Researcher: One residue stands out on this target: a phenylalanine on a surface loop, a greasy ring with charged residues close by. The target is the bifunctional sulfur carrier protein/thiazole synthase protein from Salinivirga cyanobacteriivorans, possibly one domain of it, and its sequence is: MIVNIKNITIFAEGKIKGANLKKTRRFTMKLQINHKEEQFEQNELTLYKLLEIKDLTFKRLLIRVNGKVINENEIGDTKLKDGDQLDIVRIISGG
The starting binder is an antibody Fv, HC (VH) and LC (VL), numbered sequentially along each chain: VH: QVQLQQSGAELVKPGASVKLSCKASGYSDTSKYFYWVKQRPGQGLEWIGEIYTDNGNTNFNEKFKSKATLTVDKSSSTAYMQLSSLTSEDSAVYYCTRGRSSDYWGQGTLVTVSA VL: DIQMTQSPASLSVSVGETVTITCRASENIYFGLAWYQQKQGKSPQLLVYAISTLADGVPSRFSGSGSGTQYSLKINSLQSEDFGSYYCQHHSENPYTFGGGTKLEIK

The two are predicted to dock like this:
Amino acid sequence: MIVNIKNITIFAEGKIKGANLKKTRRFTMKLQINHKEEQFEQNELTLYKLLEIKDLTFKRLLIRVNGKVINENEIGDTKLKDGDQLDIVRIISGG
Amino acid sequence: QVQLQQSGAELVKPGASVKLSCKASGYSDTSKYFYWVKQRPGQGLEWIGEIYTDNGNTNFNEKFKSKATLTVDKSSSTAYMQLSSLTSEDSAVYYCTRGRSSDYWGQGTLVTVSA
Amino acid sequence: DIQMTQSPASLSVSVGETVTITCRASENIYFGLAWYQQKQGKSPQLLVYAISTLADGVPSRFSGSGSGTQYSLKINSLQSEDFGSYYCQHHSENPYTFGGGTKLEIK
Repeated sequence: MIVNIKNITIFAEGKIKGANLKKTRRFTMKLQINHKEEQFEQNELTLYKLLEIKDLTFKRLLIRVNGKVINENEIGDTKLKDGDQLDIVRIISGG
Repeated sequence: QVQLQQSGAELVKPGASVKLSCKASGYSDTSKYFYWVKQRPGQGLEWIGEIYTDNGNTNFNEKFKSKATLTVDKSSSTAYMQLSSLTSEDSAVYYCTRGRSSDYWGQGTLVTVSA
Repeated sequence: DIQMTQSPASLSVSVGETVTITCRASENIYFGLAWYQQKQGKSPQLLVYAISTLADGVPSRFSGSGSGTQYSLKINSLQSEDFGSYYCQHHSENPYTFGGGTKLEIK
């Protein structure tokens, strides 16, 4: 316990104040997406679910996972692991 | 365990309006959409439209654009669909769904329009 | 609008047979193809999404395949609980249309 008598530490008090407690988010997976780290609450995550979370499902996409290109029929069955590196590029149809 | 609980059956007269509800519980919010689907007795499925829970934005199948109004109460995870100017063609079971592939379906609400 | 042409409209088969149901899209629909099963008097249930991925709890005798504009749902060694109606749907662009359905009946 890090309670300091005079100045500081309200850690124990903060733990019991419902209105003043911050919600604790539990992040169980970190991914590198387009060279930026993102954290996710899910402990299991497929590429499809990642796309759903990012509102990118059913777009024309180029996707690589750890350097490997992922075809459309693989999206639903591609499981992601903590630390995976993803490149996700949306292709804008020009005709 | 995801549950979508829809409001009870409605028996209404032509020209009236009805407001249907769909409460989601246990859904992890990986998709922010509610969808609505119509099924007339003995018939197939028709997609009505969608609502995005964060901002209330809607997109409709043009066929239903003047018939249906979609709203959402984000705090209660409840979506609503109002059907206006009812005719016998609106007699159907109406489903709500969640997930981008309609992963979860409500039990359906039967609407019967009877003169 | 993208049209989904589903065939056959109905099919009479025996338990243990293999069944293939097809959907043809009028345009390329990427990976947004799903299949649903609806038993009499019940809500539809998701079987397959993203072309070929089985939803949780769906038996492995079901499989989805296809690309571009041609898609199939296959049921190997049909079981008595598999009778009912089947629908495809795309999510490529508004409206997200369903196929006309396939009613699978006991022969």
What does the starting interface look like?

Modeller: Everything here, structures and binding outcomes alike, comes from a structure prediction model; no assay has measured any of it. The phenylalanine is F58. In the starting model, HC R100 and LC F31 and H91 pack on it. HC otherwise covers target E52, I53 and D55, with S101 reaching Y48. LC covers target Y48, L51, R60, E72, N73 and D77.

Researcher: The first variant combines HC D29->Y, LC Y30->F, LC E93->Q and LC M96->Y reversed, that is, Y96->M. LC Y30, in CDR-L1, hydrogen-bonds to target R60 and packs on R60 and E72. The other three have no steady contact. How does its affinity compare with the incumbent's?

Modeller: It is predicted to outperform the incumbent, and it takes over that role. F30 keeps the packing on R60 and E72 without the hydrogen bond. Y29 grazes target E41, Q42 and I53, Q93 grazes F58, and M96 still touches nothing steadily. Elsewhere, HC R100 gains a salt bridge with D55 and HC D103 one with K49. Two acidic side chains are gone from a binder facing several target acids, which may help, but the four changes can't be separated.

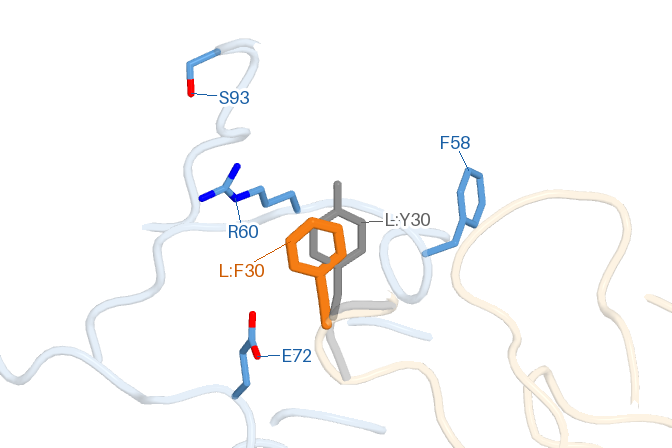
LC Y30->F near target F58, R60 and E72, with the old side chain in gray, the new one in orange and the target's residues in blue. Here and below, any dashes link polar atoms that lie close in one sampled model; the text counts only contacts that most of the models share.

Researcher: Next, HC Y52->N with LC H91->F. Y52, in CDR-H2, has no steady contact; H91, in CDR-L3, now hydrogen-bonds to target Y48 and packs on it. Will this pair let the binder engage the target more strongly?

Modeller: Yes, more strongly, by prediction, so this variant becomes the incumbent. F91 gives up the hydrogen bond but still packs on Y48, while N52 touches nothing steadily. HC S101 regains a hydrogen bond to Y48. An aromatic ring against Y48's ring is a plausible benefit, though HC Y52->N came along with it.

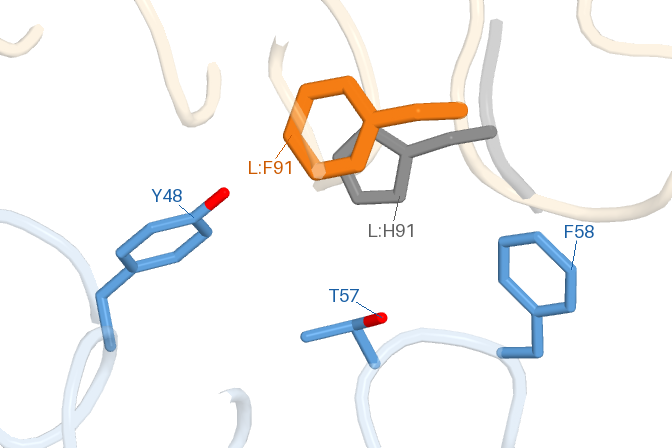
LC H91->F beside target Y48, T57 and F58.

Researcher: Now HC T53->P, HC D54->E, LC F91->H and LC N94->I together. The two CDR-H2 residues touch nothing steadily, F91 packs on Y48, and N94 packs on F58. Should this variant bind worse than the incumbent?

Modeller: Yes, much worse, according to the model, and the incumbent stays. H91 only grazes Y48, T57 and F58, while I94 still packs on F58. On HC, T30 loses its backbone pairing with I53, and S31 and R100 lose their packing on E52. Weaker ring contact at LC 91 may contribute, but the contacts don't say which change does the damage.

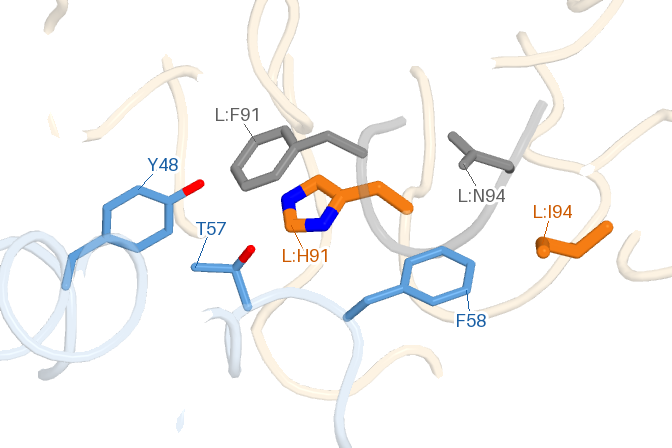
LC F91->H and LC N94->I around target Y48, T57 and F58.

Researcher: What about HC S28->R, HC R100->Y, LC F91->M and LC S92->A? S28 has no steady contact. R100, in CDR-H3, is the busiest residue: its backbone hydrogen-bonds to E52, and it packs on E52, T57 and F58, bridges to D55 and hydrogen-bonds to T57. F91 packs on Y48, and S92 grazes F58. Does the set improve or worsen binding?

Modeller: It worsens it, by a large predicted margin, and isn't carried forward. The model can't place this variant with confidence, so its new contacts can't be read. One likely factor is that tyrosine has no positive charge to pair with D55.

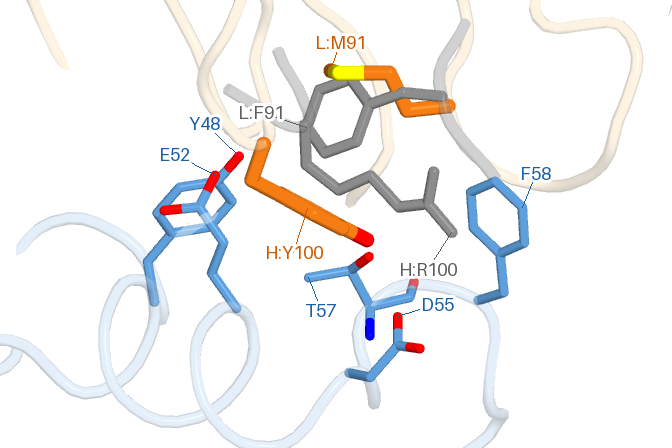
HC R100->Y and LC F91->M, laid onto the earlier design's pose, near target Y48, E52, D55, T57 and F58.

Researcher: Here is a single change: LC S52->F, in CDR-L2, where S52 only brushes target N73. How does it compare with the incumbent in affinity?

Modeller: It falls far short in the predictions, so the incumbent holds. F52 does pack on N73, but LC F31 loses its packing on L51 and E72, and LC I51 loses E72. A bulky, greasy ring probably suits this polar patch, with N73 and D77 nearby, poorly.

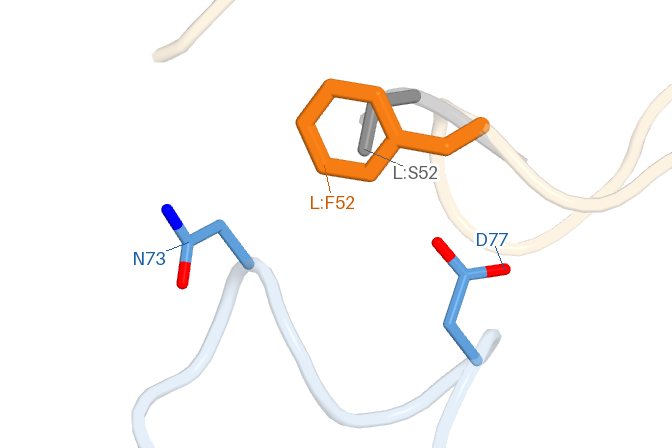
LC S52->F next to target N73 and D77.

Researcher: Then HC T30->D, HC G99->N, HC D103->L and LC F91->Y. T30, in CDR-H1, hydrogen-bonds to E52, pairs by backbone with I53 and packs on both. G99 grazes E52, D103 bridges to K49 while sitting close to E52, and F91 packs on Y48. Will the binder engage the target more strongly?

Modeller: No, far less strongly, the model expects; the incumbent is unchanged. The pose shifts. D30 bridges to K49 but sits near the like charge of E52. N99 hydrogen-bonds to E52, L103 merely grazes K49, and Y91 adds a hydrogen bond to Y48. HC S31 and R100 lose their hold on E52. Repulsion between D30 and E52 may be part of it.

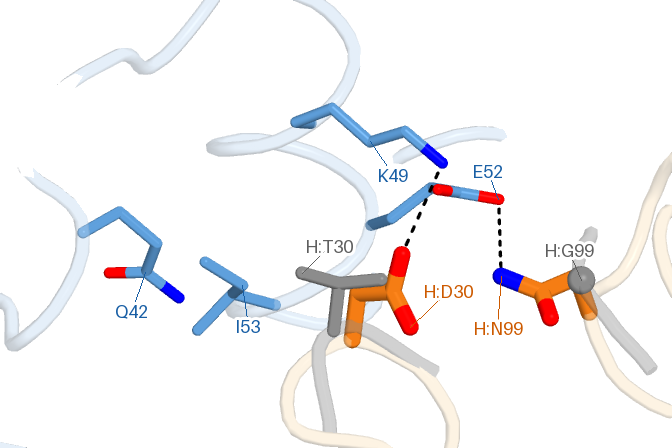
HC T30->D and HC G99->N near target Q42, K49, E52 and I53.

Researcher: Back to LC position 52, again alone: S52->R. The serine still only brushes N73. Should this variant bind worse than the incumbent?

Modeller: No, it should bind better, by prediction, and it becomes the incumbent. R52's side chain hydrogen-bonds to the backbone of N73, packs on N73 and forms a salt bridge with D77. LC T53 loses its packing on D77. Since nothing else changed, the gain belongs to this change, and the likely reason is a long, positive side chain meeting an acid.

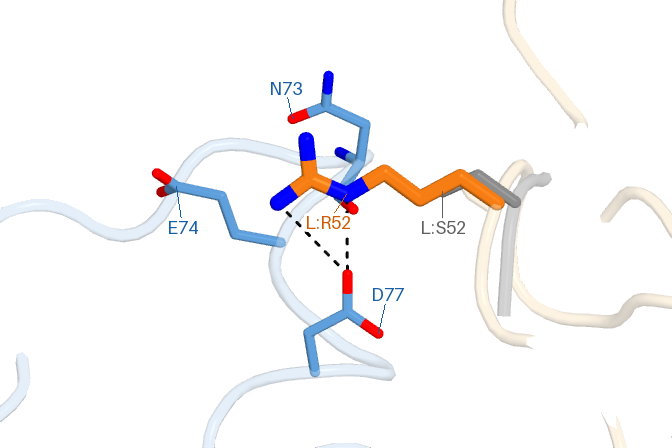
LC S52->R with target N73, E74 and D77.

Researcher: Next door is LC I51->V, alone. I51 packs on target E72 and N73. Does the change improve or worsen binding?

Modeller: It worsens it, with a large predicted drop, so I51 stays. V51 has no steady contact with the target, R52 loses its packing on N73, and HC R100 loses T57. LC T53 gains a hydrogen bond to the backbone of G76, which evidently doesn't compensate. Valine is one carbon shorter than isoleucine, so it probably falls short of the surface.

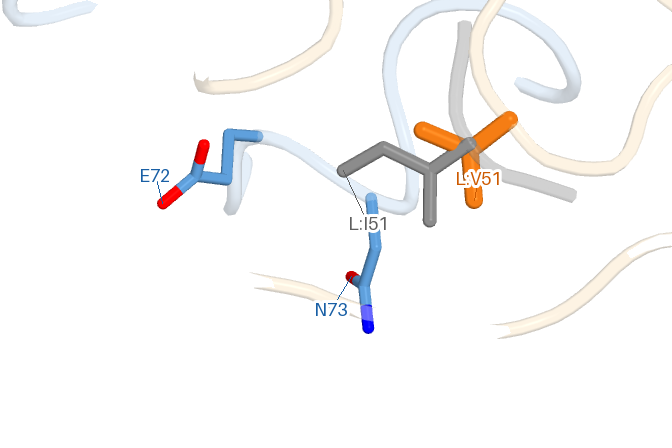
LC I51->V near target E72 and N73.

Researcher: Consider HC R100->K with LC F91->M. This keeps a positive charge at HC 100, where arginine binds E52, D55, T57 and F58; F91 packs on Y48. How does its affinity compare?

Modeller: It is predicted to fall far short of the incumbent, which remains. K100 keeps the backbone hydrogen bond to E52 and the packing on E52, T57 and F58, but loses the D55 salt bridge and the T57 hydrogen bond. M91 packs on F58 instead of Y48. Arginine can form more hydrogen bonds than lysine, a likely part of the loss, though the methionine may share the blame.

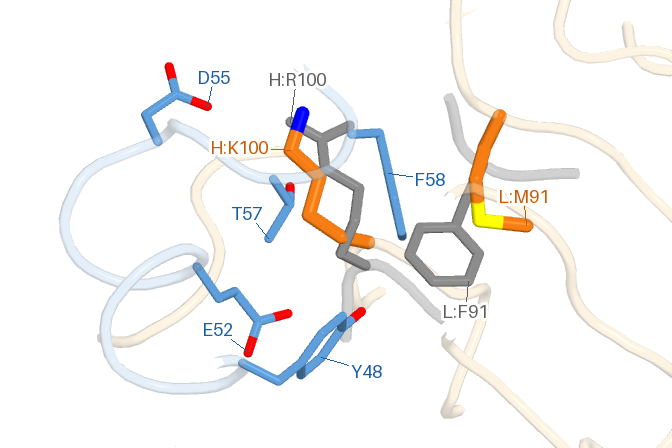
HC R100->K and LC F91->M near target Y48, E52, D55, T57 and F58.

Researcher: Now HC Y29->F, HC T30->N, LC F31->V and LC Y49->K. Y29 has no steady contact in the incumbent. T30 packs on K49 and I53 and hydrogen-bonds to E52. F31 packs on Y48, L51, T57, E72 and I75, and Y49, a framework residue, packs on Y48. Will this engage the target more strongly?

Modeller: No, much less strongly, in the model's view, and none of it is kept. V31 retains only Y48 and I75, K49 on LC touches nothing steadily, N30 keeps only I53, and F29 grazes E41 and Q42. LC F30 picks up K59 and L61. Valine is much smaller than phenylalanine, so lost greasy contact is a reasonable guess, but four changes are mixed here.

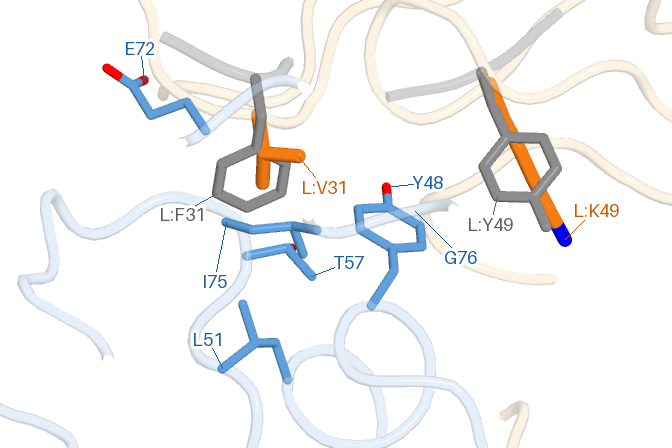
LC F31->V and LC Y49->K around target Y48, L51, T57, E72, I75 and G76.

Researcher: Another set: HC G99->D, LC F30->Y, LC F91->Y and LC N94->I. G99 grazes E52, F30 packs on R60 and E72, F91 on Y48, and N94 on F58. Should this variant bind worse than the incumbent?

Modeller: Yes, far worse, by prediction; the incumbent stands. Y30 and Y91 add hydrogen bonds to R60 and Y48 while keeping their packing, and I94 still packs on F58. D99, however, sits close to E52, and HC S31 and R100 lose their packing there. Two like charges facing each other is the simplest suspect, not a proven cause.

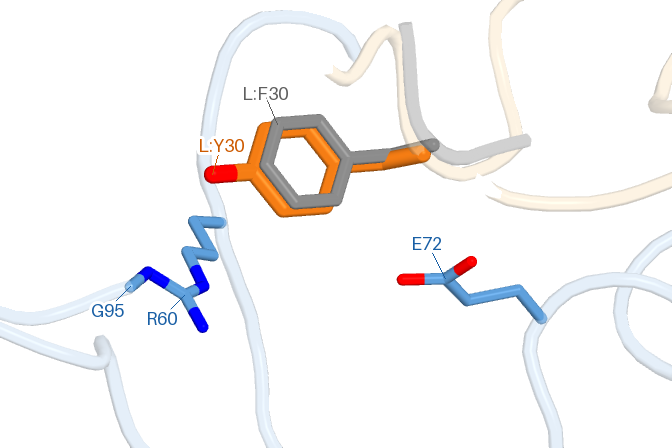
LC F30->Y near target R60, E72 and G95.

Researcher: LC I51 again, alone, this time ->H. The isoleucine packs on E72 and N73. Does histidine improve or worsen binding?

Modeller: It worsens it, again by a wide predicted margin, and I51 is retained. H51 still packs on N73 but loses E72, and LC F30 and F31 lose E72 and Y48 respectively. Histidine is more polar than isoleucine, so it may be a poorer fit for a spot that favors greasy packing.

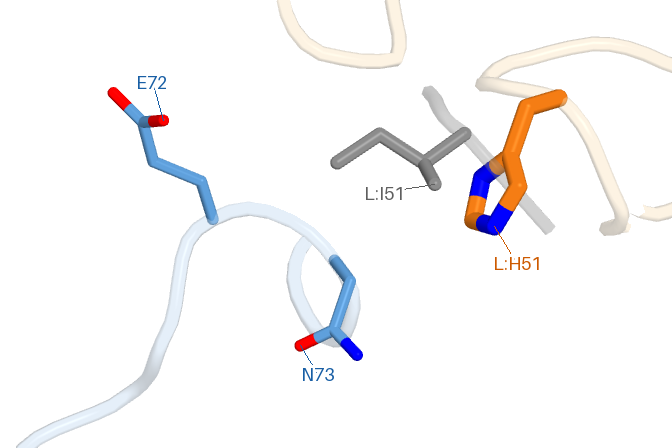
LC I51->H near target E72 and N73.

Researcher: Next, LC F30->L with LC F31->N. F30 packs on R60 and E72, and F31 packs on Y48, L51, T57, E72 and I75. How does the pair compare with the incumbent?

Modeller: It falls far short, the model predicts, and both phenylalanines stay. The pose shifts, L30 only skims E72, and N31 only skims E72 and I75. HC R100 loses packing on E52 and T57 as well. Replacing two aromatic rings with smaller side chains, one of them polar, probably strips away greasy contact; their shares can't be told apart.

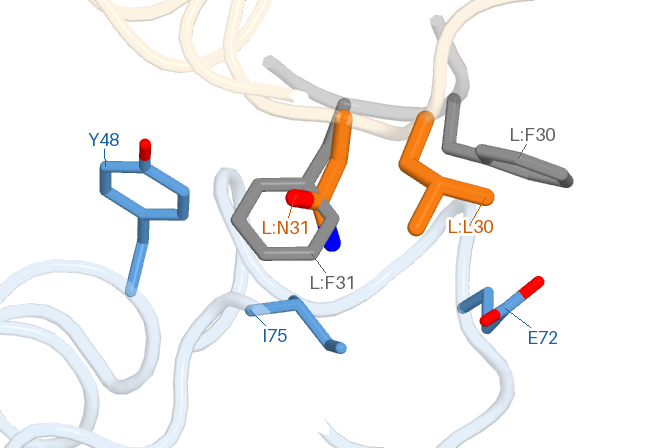
LC F31->N and LC F30->L, the old binder laid onto the new pose, near target Y48, E72 and I75.

Researcher: Then HC S101->A with LC T53->I. S101 hydrogen-bonds to Y48 through both side chain and backbone; T53 packs on G76 and hydrogen-bonds to D77. Will the binder hold the target more strongly?

Modeller: No, far less strongly, by prediction, so the incumbent keeps its place. A101 just grazes Y48, and I53 packs on G76 and D77 without a hydrogen bond. LC S92 gains one to R60. Both changes remove a side-chain hydroxyl that was bonding to the target, a likely cost, though not one that can be split between them.

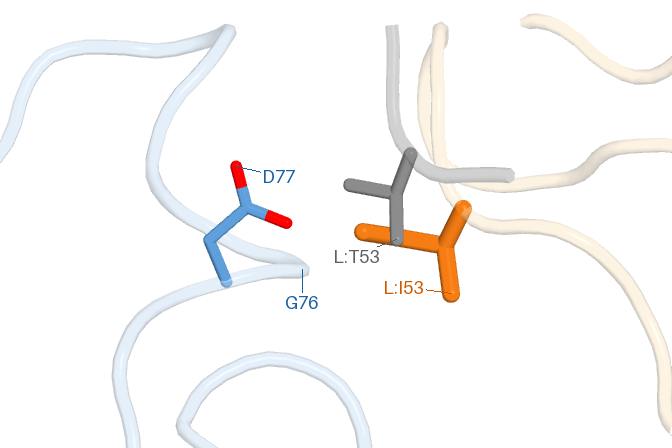
LC T53->I beside target G76 and D77.

Researcher: What of HC G99->L, HC S101->H, LC F30->M and LC F31->L? G99 grazes E52, S101 hydrogen-bonds to Y48, and the two phenylalanines pack as before. Should this variant bind worse?

Modeller: Yes, far worse than the incumbent, the predictions say, and it is dropped. The model has no firm placement for it, so no new contacts can be reported. The loss of both aromatic rings may matter, but the contacts can't confirm it.

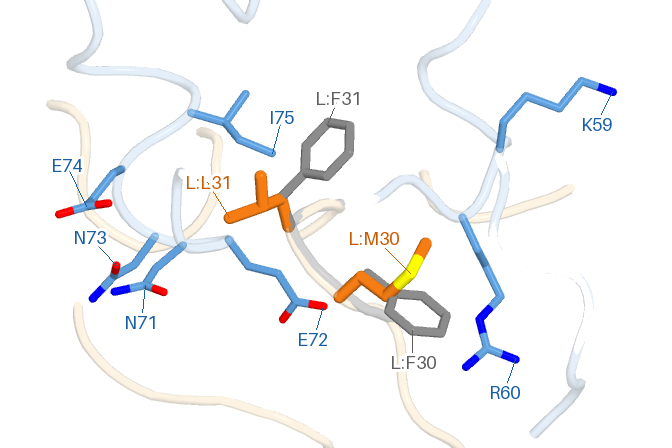
LC F31->L and LC F30->M, laid onto the earlier design's pose, near target K59, R60, N71, E72, N73, E74 and I75.

Researcher: And HC S102->A, HC D103->E, LC R52->S and LC M96->W? S102 touches nothing steadily, D103 bridges to K49, R52 holds N73 and D77, and M96 packs on F58. Does this improve or worsen binding?

Modeller: It worsens it, with a large predicted loss. E103 keeps the K49 bridge, W96 still packs on F58, and A102 stays contact-free. S52 only grazes N73 and D77, so losing arginine's charge there is a plausible contributor. LC F91 also swaps Y48 for F58.

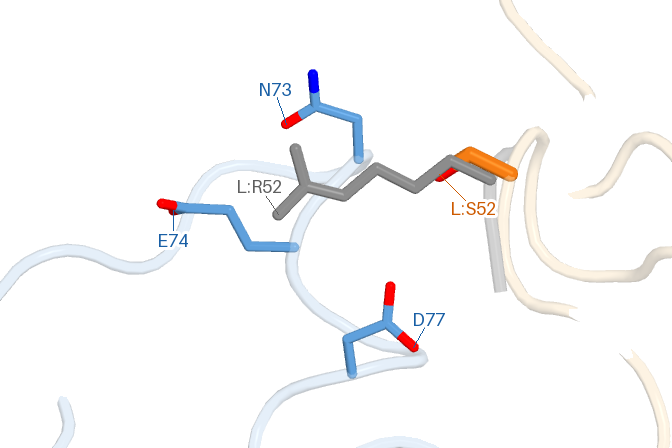
LC R52->S with target N73, E74 and D77.

Researcher: So which design is the overall best?

Modeller: The one carrying LC S52->R on top of the first two sets of changes. It is predicted to bind far better than the start, with a confidently modelled interface. Its sequence is: VH: QVQLQQSGAELVKPGASVKLSCKASGYSYTSKYFYWVKQRPGQGLEWIGEINTDNGNTNFNEKFKSKATLTVDKSSSTAYMQLSSLTSEDSAVYYCTRGRSSDYWGQGTLVTVSA VL: DIQMTQSPASLSVSVGETVTITCRASENIFFGLAWYQQKQGKSPQLLVYAIRTLADGVPSRFSGSGSGTQYSLKINSLQSEDFGSYYCQHFSQNPMTFGGGTKLEIK

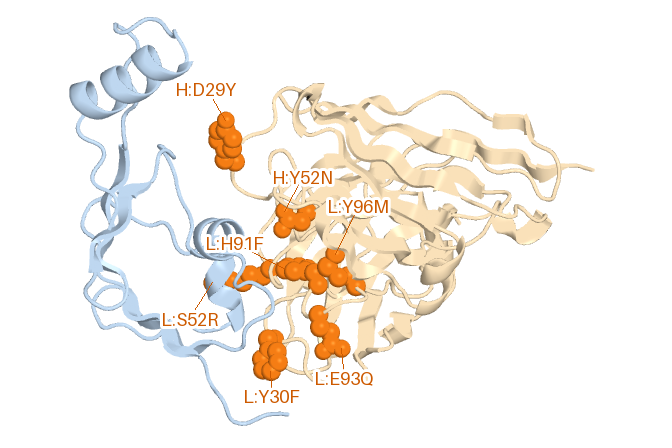
The whole final complex, target in pale blue and binder in pale orange, with side chains that differ from the start as orange spheres.

Researcher: What does this target want from a binder?

Modeller: The clearest lessons come from single changes. At LC 52, the predictions favor a long, positive side chain that reaches N73 and D77; serine does less, and a bulky aromatic does badly. At LC 51 they favor isoleucine, with neither a shorter nor a more polar replacement tolerated.

The rest carries more doubt, because changes came together. LC 30 and 31 appear to want phenylalanine, covering R60 and E72 on one side and Y48, L51, T57 and I75 on the other; every set that replaced F31 lost. LC 91 seems to suit phenylalanine against Y48. Histidine, methionine and tyrosine there all appeared in losing sets, even though tyrosine added a hydrogen bond.

On HC, keep arginine at 100 for D55, T57 and F58, since lysine and tyrosine both came with large predicted losses. Keep small hydroxyl side chains at HC 30 and 101, and at LC 53, where they bond to E52, Y48 and D77. An acid at HC 103 can pair with K49, but avoid adding acids at HC 30 or 99, close to E52. Above all, a new contact is no guarantee: several losing variants gained one while neighboring contacts fell away.